# Changing a minibinder against an HTH marR-type domain-containing protein

Target, an HTH marR-type domain-containing protein: MAQDLIDDETVTVFGMLTDALTRLRDLTHQDLGVPETWFEVLLCLGRAPEHALRVTELATAISFSSGGFTRLADRIEQAGLVRRTPDPEDRRAAFVVLTDAGREVLDQALARHAALVREHLTNRLNAHERRSMLRIAHKLKDCAELNRPR

Starting binder: SPPALAAILAIFTLDERLLSNRKLRRLKRIIPGLIRELRRRGSSNKFLPGYLRYQYARAEGRLERRARGEEEDDAYSPAEDAADAA

This is the structural model for those sequences.
């Protein structure tokens, strides 16, 4: 029974899709000028109002422990890409704020990331394949939304 | 056998960026056995050994980059979390 599942089309489809996306992620995060984890921090801040998030919100957003995030944030701040400032409404809390240098690094990394996505995904598919991929992605997303936990 | 299928399915959902060095080394230790099991049973799923070898290489590369200080090592540390809480 379990052996039949290993050879089943379901495992092949899910596994090959996962493998392809993993390889695409690796290819599209090369040469961004910063490590992938730093890019994620800068991106979260770039999306946030005022380009700032509470330390705890940011750590949660990137799935880091408080200790792991503190070390990461120290390195990024030492590089001049973020700064931490006290929360005016809660002195025991701090915000992480994107600096002008951090914004510039983020913008350059985003441009490189987009170019890599075009090279390794978009330009490798014809218009029909891109439309089909979007249709399939919408189908899978709609299923997940209908089954979202409360 | 059933443990092998469960291990393969679990690997499909891993975010190896978030794994500690200890967990990355365990992943590297498990994968060769999974490949041997697929070969021994004559699995027709031709993509799986290549996928598992790629996951092994990803784990090894991440351990190497962390050892060189190019990435944060051990994003989750229970001991460090406990120290931060104190």

Nothing here was measured in an assay; all structures and effects on binding are a model's predictions.

## Step 1: S44→K and Y54→R

With S44→K and Y54→R, predicted affinity increases over the starting binder. Y54, in the binder's third helix, lies against target R23 and hydrogen-bonds to target D26. Arginine instead forms a salt bridge with target D19, a plausible source of the gain, though neither change is tested alone. Binder loop position 44 keeps its backbone hydrogen bond to target D7, while binder D74 loses one to target R71. This variant becomes the baseline, the design on which further changes are made.

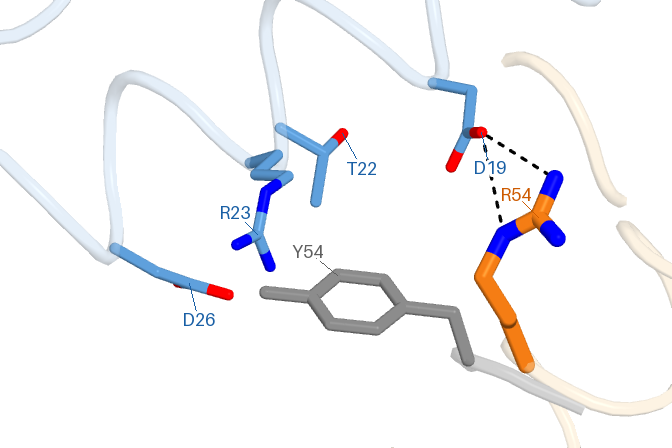
Y54→R with target D19, T22, R23 and D26, showing the old side chain in gray, the new one in orange and target residues in blue. Only one of the repeated predictions is pictured each time, with dashes for its possible hydrogen bonds; the text counts only contacts that most of the models share.

## Step 2: L48→A and R54→L

The variant carrying L48→A and R54→L is expected to be a far weaker binder than the baseline. It cannot be placed reliably on the target, so any explanation rests on the old contacts of these third-helix residues. Leucine cannot reproduce the salt bridge to target D19. Binder L48 only grazes target I6 and V11, but shrinking it might also loosen the binder's own fold. Neither change is kept.

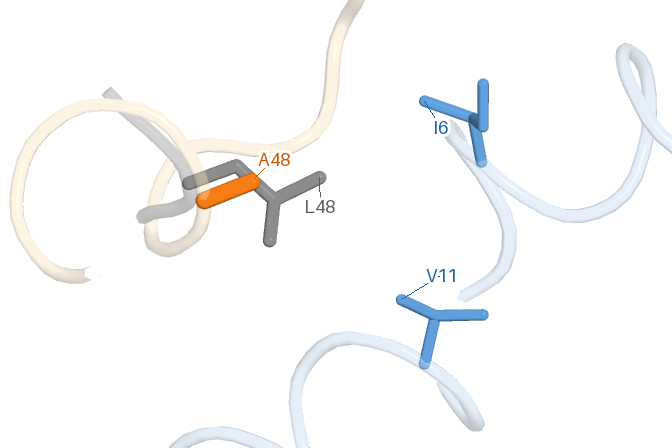
L48→A with target I6 and V11, the variant overlaid on the baseline's pose.

## Step 3: L18→H and R54→I

Predicted affinity decreases with L18→H and R54→I. In a binder loop, histidine rests against target S63 and F64, where leucine only brushes S63. Isoleucine at binder position 54, however, trades the salt bridge with target D19 for faint contact with target R23. Losing the charge pair probably outweighs the added packing, and the baseline stands.

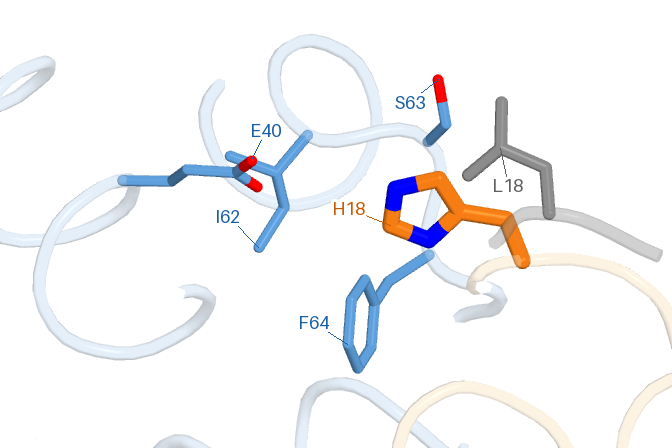
L18→H with target E40, I62, S63 and F64.

## Step 4: R58→F

On its own, R58→F is expected to give a weaker binder. From the binder's third helix, arginine lies along target T22 and forms a salt bridge with target D26; phenylalanine makes no lasting contact. The site appears to suit a flexible chain with a positive tip, which an aromatic ring cannot imitate. The binder keeps R58.

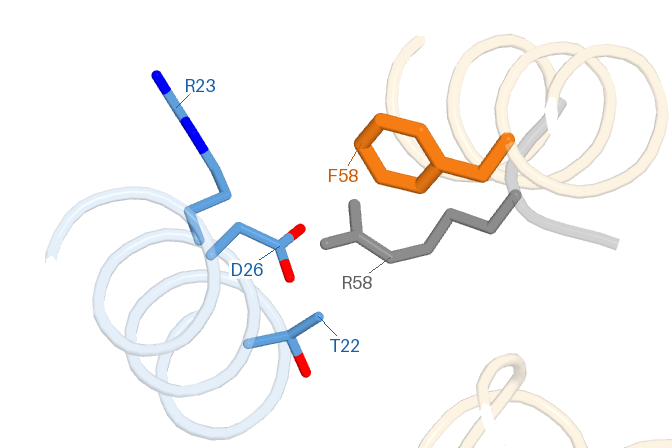
R58→F with target T22, R23 and D26.

## Step 5: K44→R

After K44→R, predicted affinity is essentially unchanged. With either residue, this binder loop position hydrogen-bonds to target D7 through its backbone, which may be why exchanging one positive side chain for another matters so little. Lysine stays in the baseline.

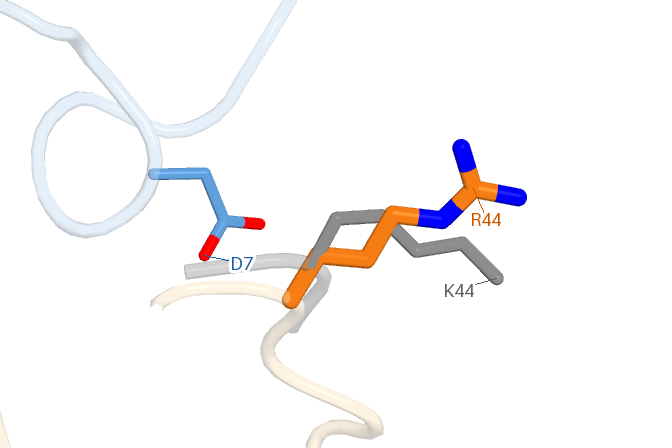
K44→R beside target D7.

## Step 6: D74→P

The D74→P variant is expected to be a stronger binder. In this binder loop, aspartate only skims target S65 and G68. Proline sits against target F64, and its backbone hydrogen-bonds with target S65, including a main-chain pairing. Its ring offers a nonpolar surface and may hold the loop in a suitable shape. Binder E72 also gains packing and a salt bridge with target R71, and binder R41 a backbone hydrogen bond to target Q3. This is the new baseline.

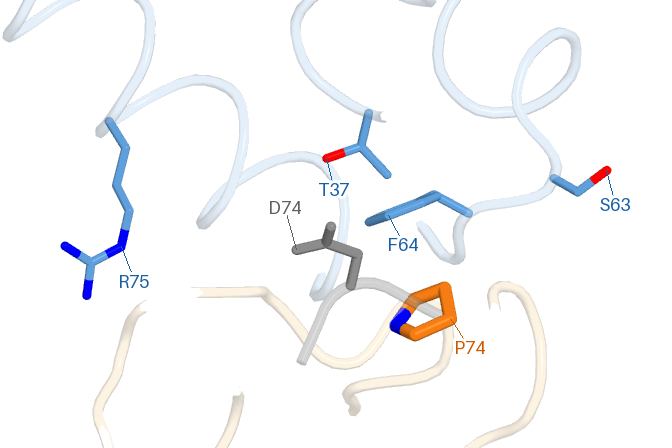
D74→P with target T37, S63, F64 and R75.

## Step 7: L18→V and S43→D

When L18→V is paired with S43→D, predicted affinity decreases. Valine preserves the loop's contact with target S63. In another binder loop, S43 hydrogen-bonds to target D7, whereas aspartate finds no stable partner and may be repelled by that like charge. The backbone hydrogen bonds from binder R41 and K44 to target Q3 and D7 also disappear. S43→D is thus the likelier cause, though it is not isolated. Both changes are dropped.

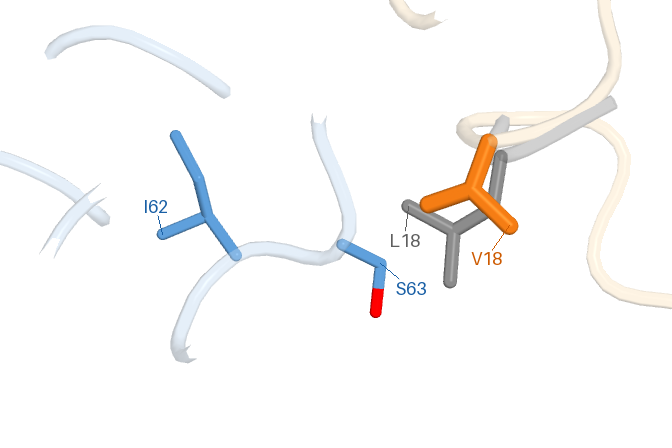
L18→V with target I62 and S63.

## Step 8: P2→D and D73→N

Together, P2→D and D73→N increase predicted affinity. Near the binder's N terminus, position 2 gives up contact with target A2 and puts a negative charge near target D4, normally unfavorable. Yet binder R41 exchanges its hydrogen bond to target Q3 for a salt bridge with target D4 and packing against target I6, which may more than compensate. Binder loop position 73 remains in light contact with target F64 and G68. Both changes enter the baseline.

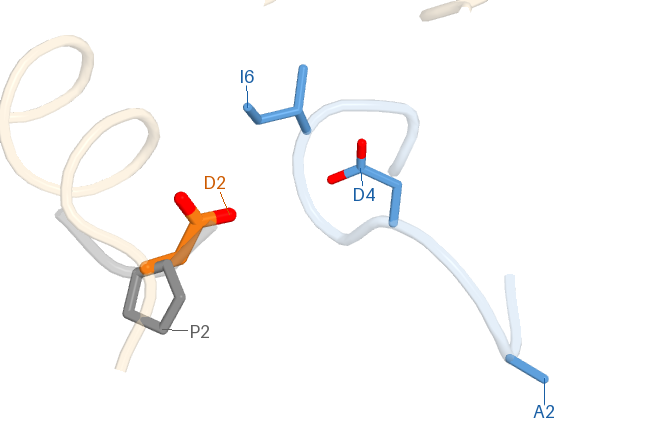
P2→D with target A2, D4 and I6.

## Step 9: E16→L and N73→D

Combining E16→L with the reversal N73→D leaves predicted affinity about level. Binder loop position 16 has no persistent target partner either way, and position 73 still just brushes target F64 and G68. Binder R58 adds a salt bridge to target D19 without evident benefit. This hints that P2→D matters more in step 8, although E16→L could mask an effect. The baseline is retained.

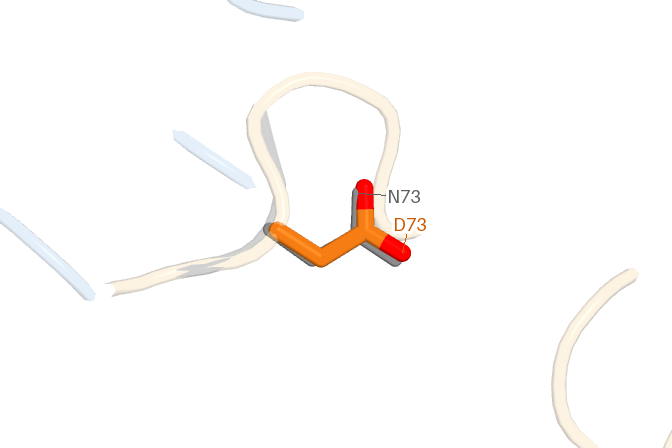
N73→D, with no target residue near enough to draw.

## Step 10: L14→I and S77→T

With L14→I and S77→T, the design is expected to bind about as strongly as the baseline. Both are conservative swaps in binder loops, and neither position engages the target consistently before or after, so there is probably little to gain or lose. Neither is carried forward.

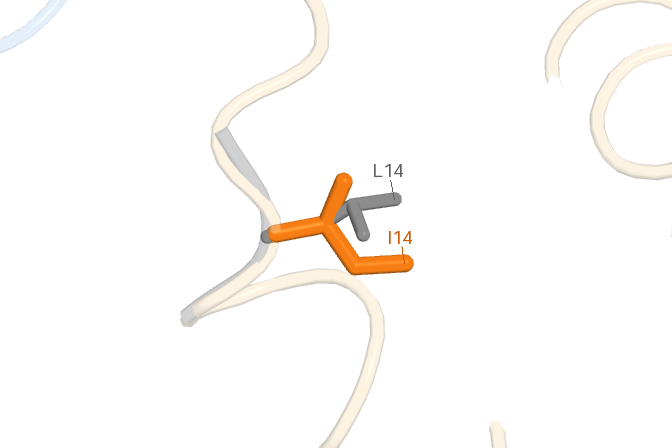
L14→I, with no target residue within drawing range.

## Step 11: R17→N and N45→Y

Predicted affinity decreases sharply with R17→N and N45→Y. Binder loop position 17 still touches target R25, but short, neutral asparagine loses the salt bridges to target E36 and E40. Binder N45, also in a loop, hydrogen-bonds with target I6, D7 and T12; the bulkier tyrosine engages target D8 instead.

Other contacts shift too: binder L5 moves from target L5 and I6 to V11, and binder D15 pairs with target R25. Either lost polar network could explain the decline, and both changes are discarded.

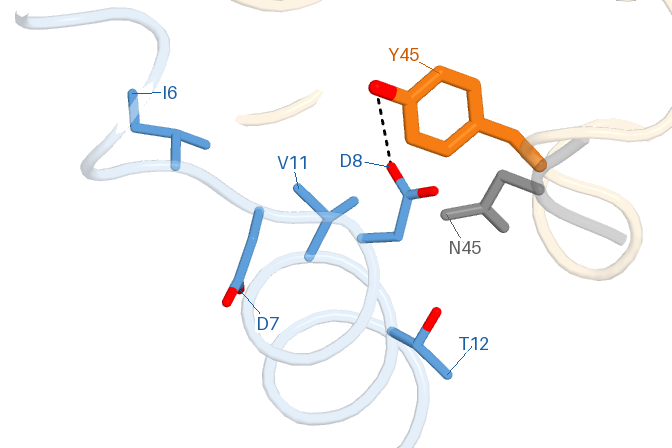
N45→Y with target I6, D7, D8, V11 and T12.

## Step 12: T13→G and P74→G

Introducing T13→G and P74→G is expected to make a weaker binder. Both T13, in the binder's first helix, and its loop residue P74 lose contact with an aromatic ring, target F14 and F64 respectively. Backbone hydrogen bonding to target S65 survives, so the cost may lie in lost packing or in glycine's flexibility. The baseline stays as it is.

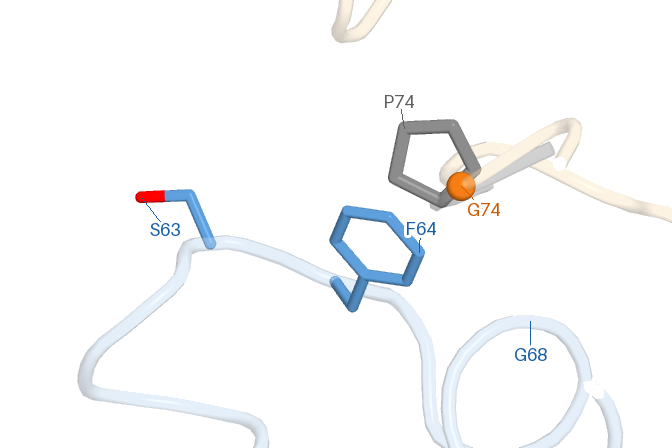
P74→G with target S63, F64 and G68.

## Step 13: F12→Q and D15→L

F12→Q and D15→L bring a large decrease in predicted affinity. No dependable bound arrangement emerges, leaving the new contacts unknown. In the baseline, F12 on the binder's first helix covers target V11, F14 and G15, a nonpolar patch that should suit glutamine poorly. Binder loop residue D15 has no regular target contact, so suspicion falls mainly on F12→Q, without proof. The pair is set aside.

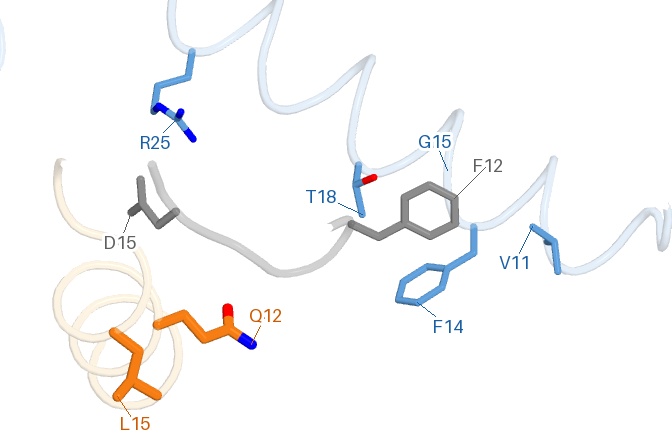
F12→Q and D15→L with target V11, F14, G15, T18 and R25, the variant overlaid on the baseline's pose.

## Step 14: L18→F and Y51→N

A design with L18→F and Y51→N is expected to be a weaker binder. Phenylalanine meets target S63 as leucine does. In the binder's third helix, Y51 leans on target D19, while the smaller asparagine scarcely reaches target G15 and D19. Binder F47 also loses contact with target D19, and binder R58 switches its salt bridge from target D26 to D19. The tyrosine may help seat this helix, though the pair cannot be separated. Neither change is adopted.

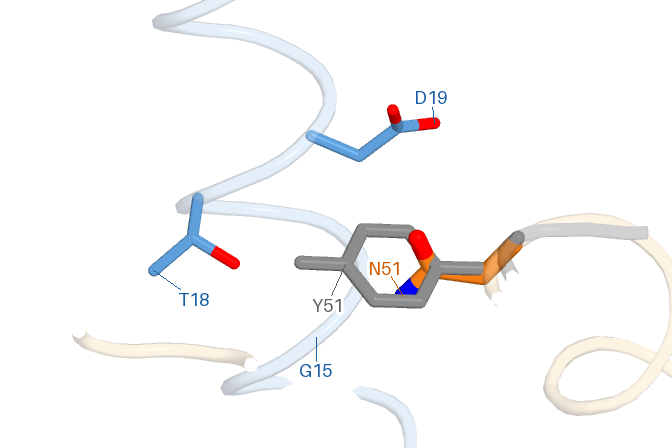
Y51→N with target G15, T18 and D19.

## Step 15: I8→R and R54→K

Following I8→R and R54→K, predicted affinity decreases greatly. Lysine retains the salt bridge to target D19, which points tentatively to position 8 in the binder's first helix. There, isoleucine lightly touches target I6 and arginine holds no contact, while binder R41 loses its grip on target D4 and I6. A long, charged side chain may disturb nearby packing, but the contacts only partly explain so large a drop. The baseline is kept.

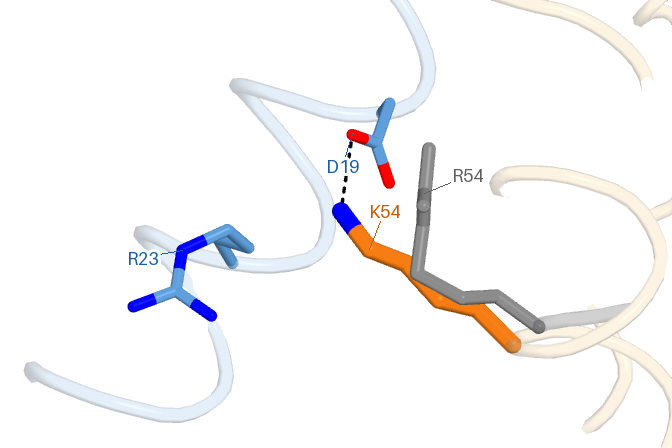
R54→K with target D19 and R23.

## Step 16: R17→D and R41→Y

R17→D together with R41→Y is expected to yield a much weaker binder. Its position on the target is too uncertain to read contacts from. Aspartate reverses the charge that pairs with target E36 and E40, and tyrosine, in the binder's second helix, cannot replace the salt bridge to target D4. Either could be responsible, and neither is retained.

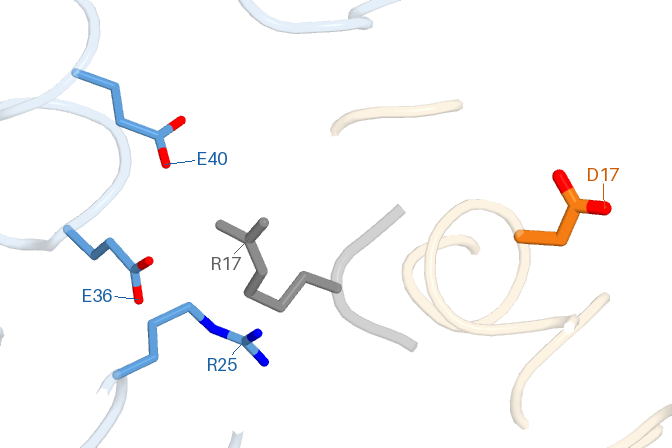
R17→D with target R25, E36 and E40, the variant overlaid on the baseline's pose.

## Step 17: K28→M

Predicted affinity holds roughly steady with K28→M. This position in the binder's second helix makes no sustained target contact as lysine or methionine, consistent with its charge contributing little. The baseline keeps lysine.

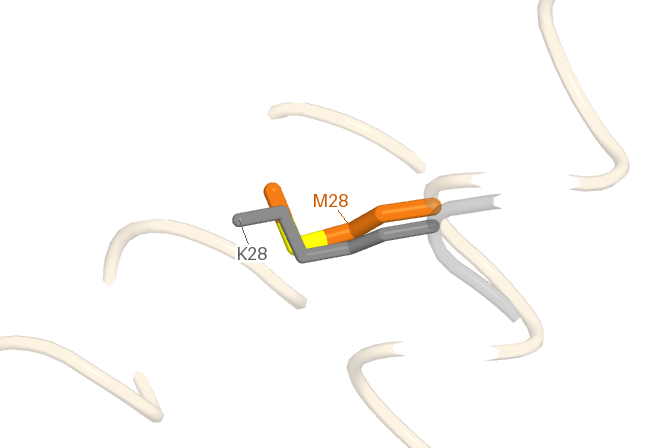
K28→M, with no target residue close enough to show.

## The resulting design

The best design overall is the baseline from step 8, carrying P2→D, S44→K, Y54→R, D73→N and D74→P. It is expected to be a far stronger binder than the start, and its interface is predicted with confidence.

Final binder: SDPALAAILAIFTLDERLLSNRKLRRLKRIIPGLIRELRRRGSKNKFLPGYLRRQYARAEGRLERRARGEEENPAYSPAEDAADAA

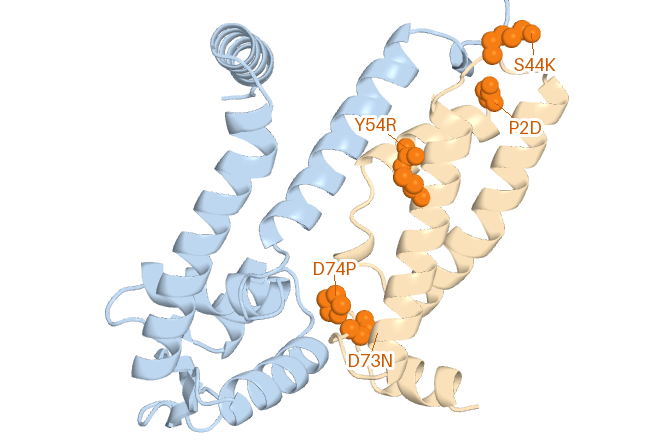
The whole final complex, with the target in pale blue, the binder in pale orange and side chains that differ from the start as orange spheres.

## What this target wants from a binder

The predictions favor long, positive side chains facing the target's acidic residues: binder R17 at target E36 and E40, R41 at target D4, R54 at target D19, and R58 at target D26. Only R58 is tested alone; the others are supported by paired changes.

They also favor close packing: an aromatic ring at binder position 12 over target V11, F14 and G15, aromatic binder F47 and Y51 along the same target helix, and proline at binder position 74 against target F64. Small, neutral hydrogen-bonding residues, binder S43 and N45, appear to suit the region around target D7 and T12.

Designs are predicted to fare better when they avoid an acid at binder position 17 or 43, bulk at 45, a charged or polar residue at 8 or 12, and shortened side chains at 13, 48, 51 or 74, though each warning comes from a paired change. The swaps tried at binder positions 14, 16, 28 and 77, which lack lasting target contacts, offer no clear predicted gain.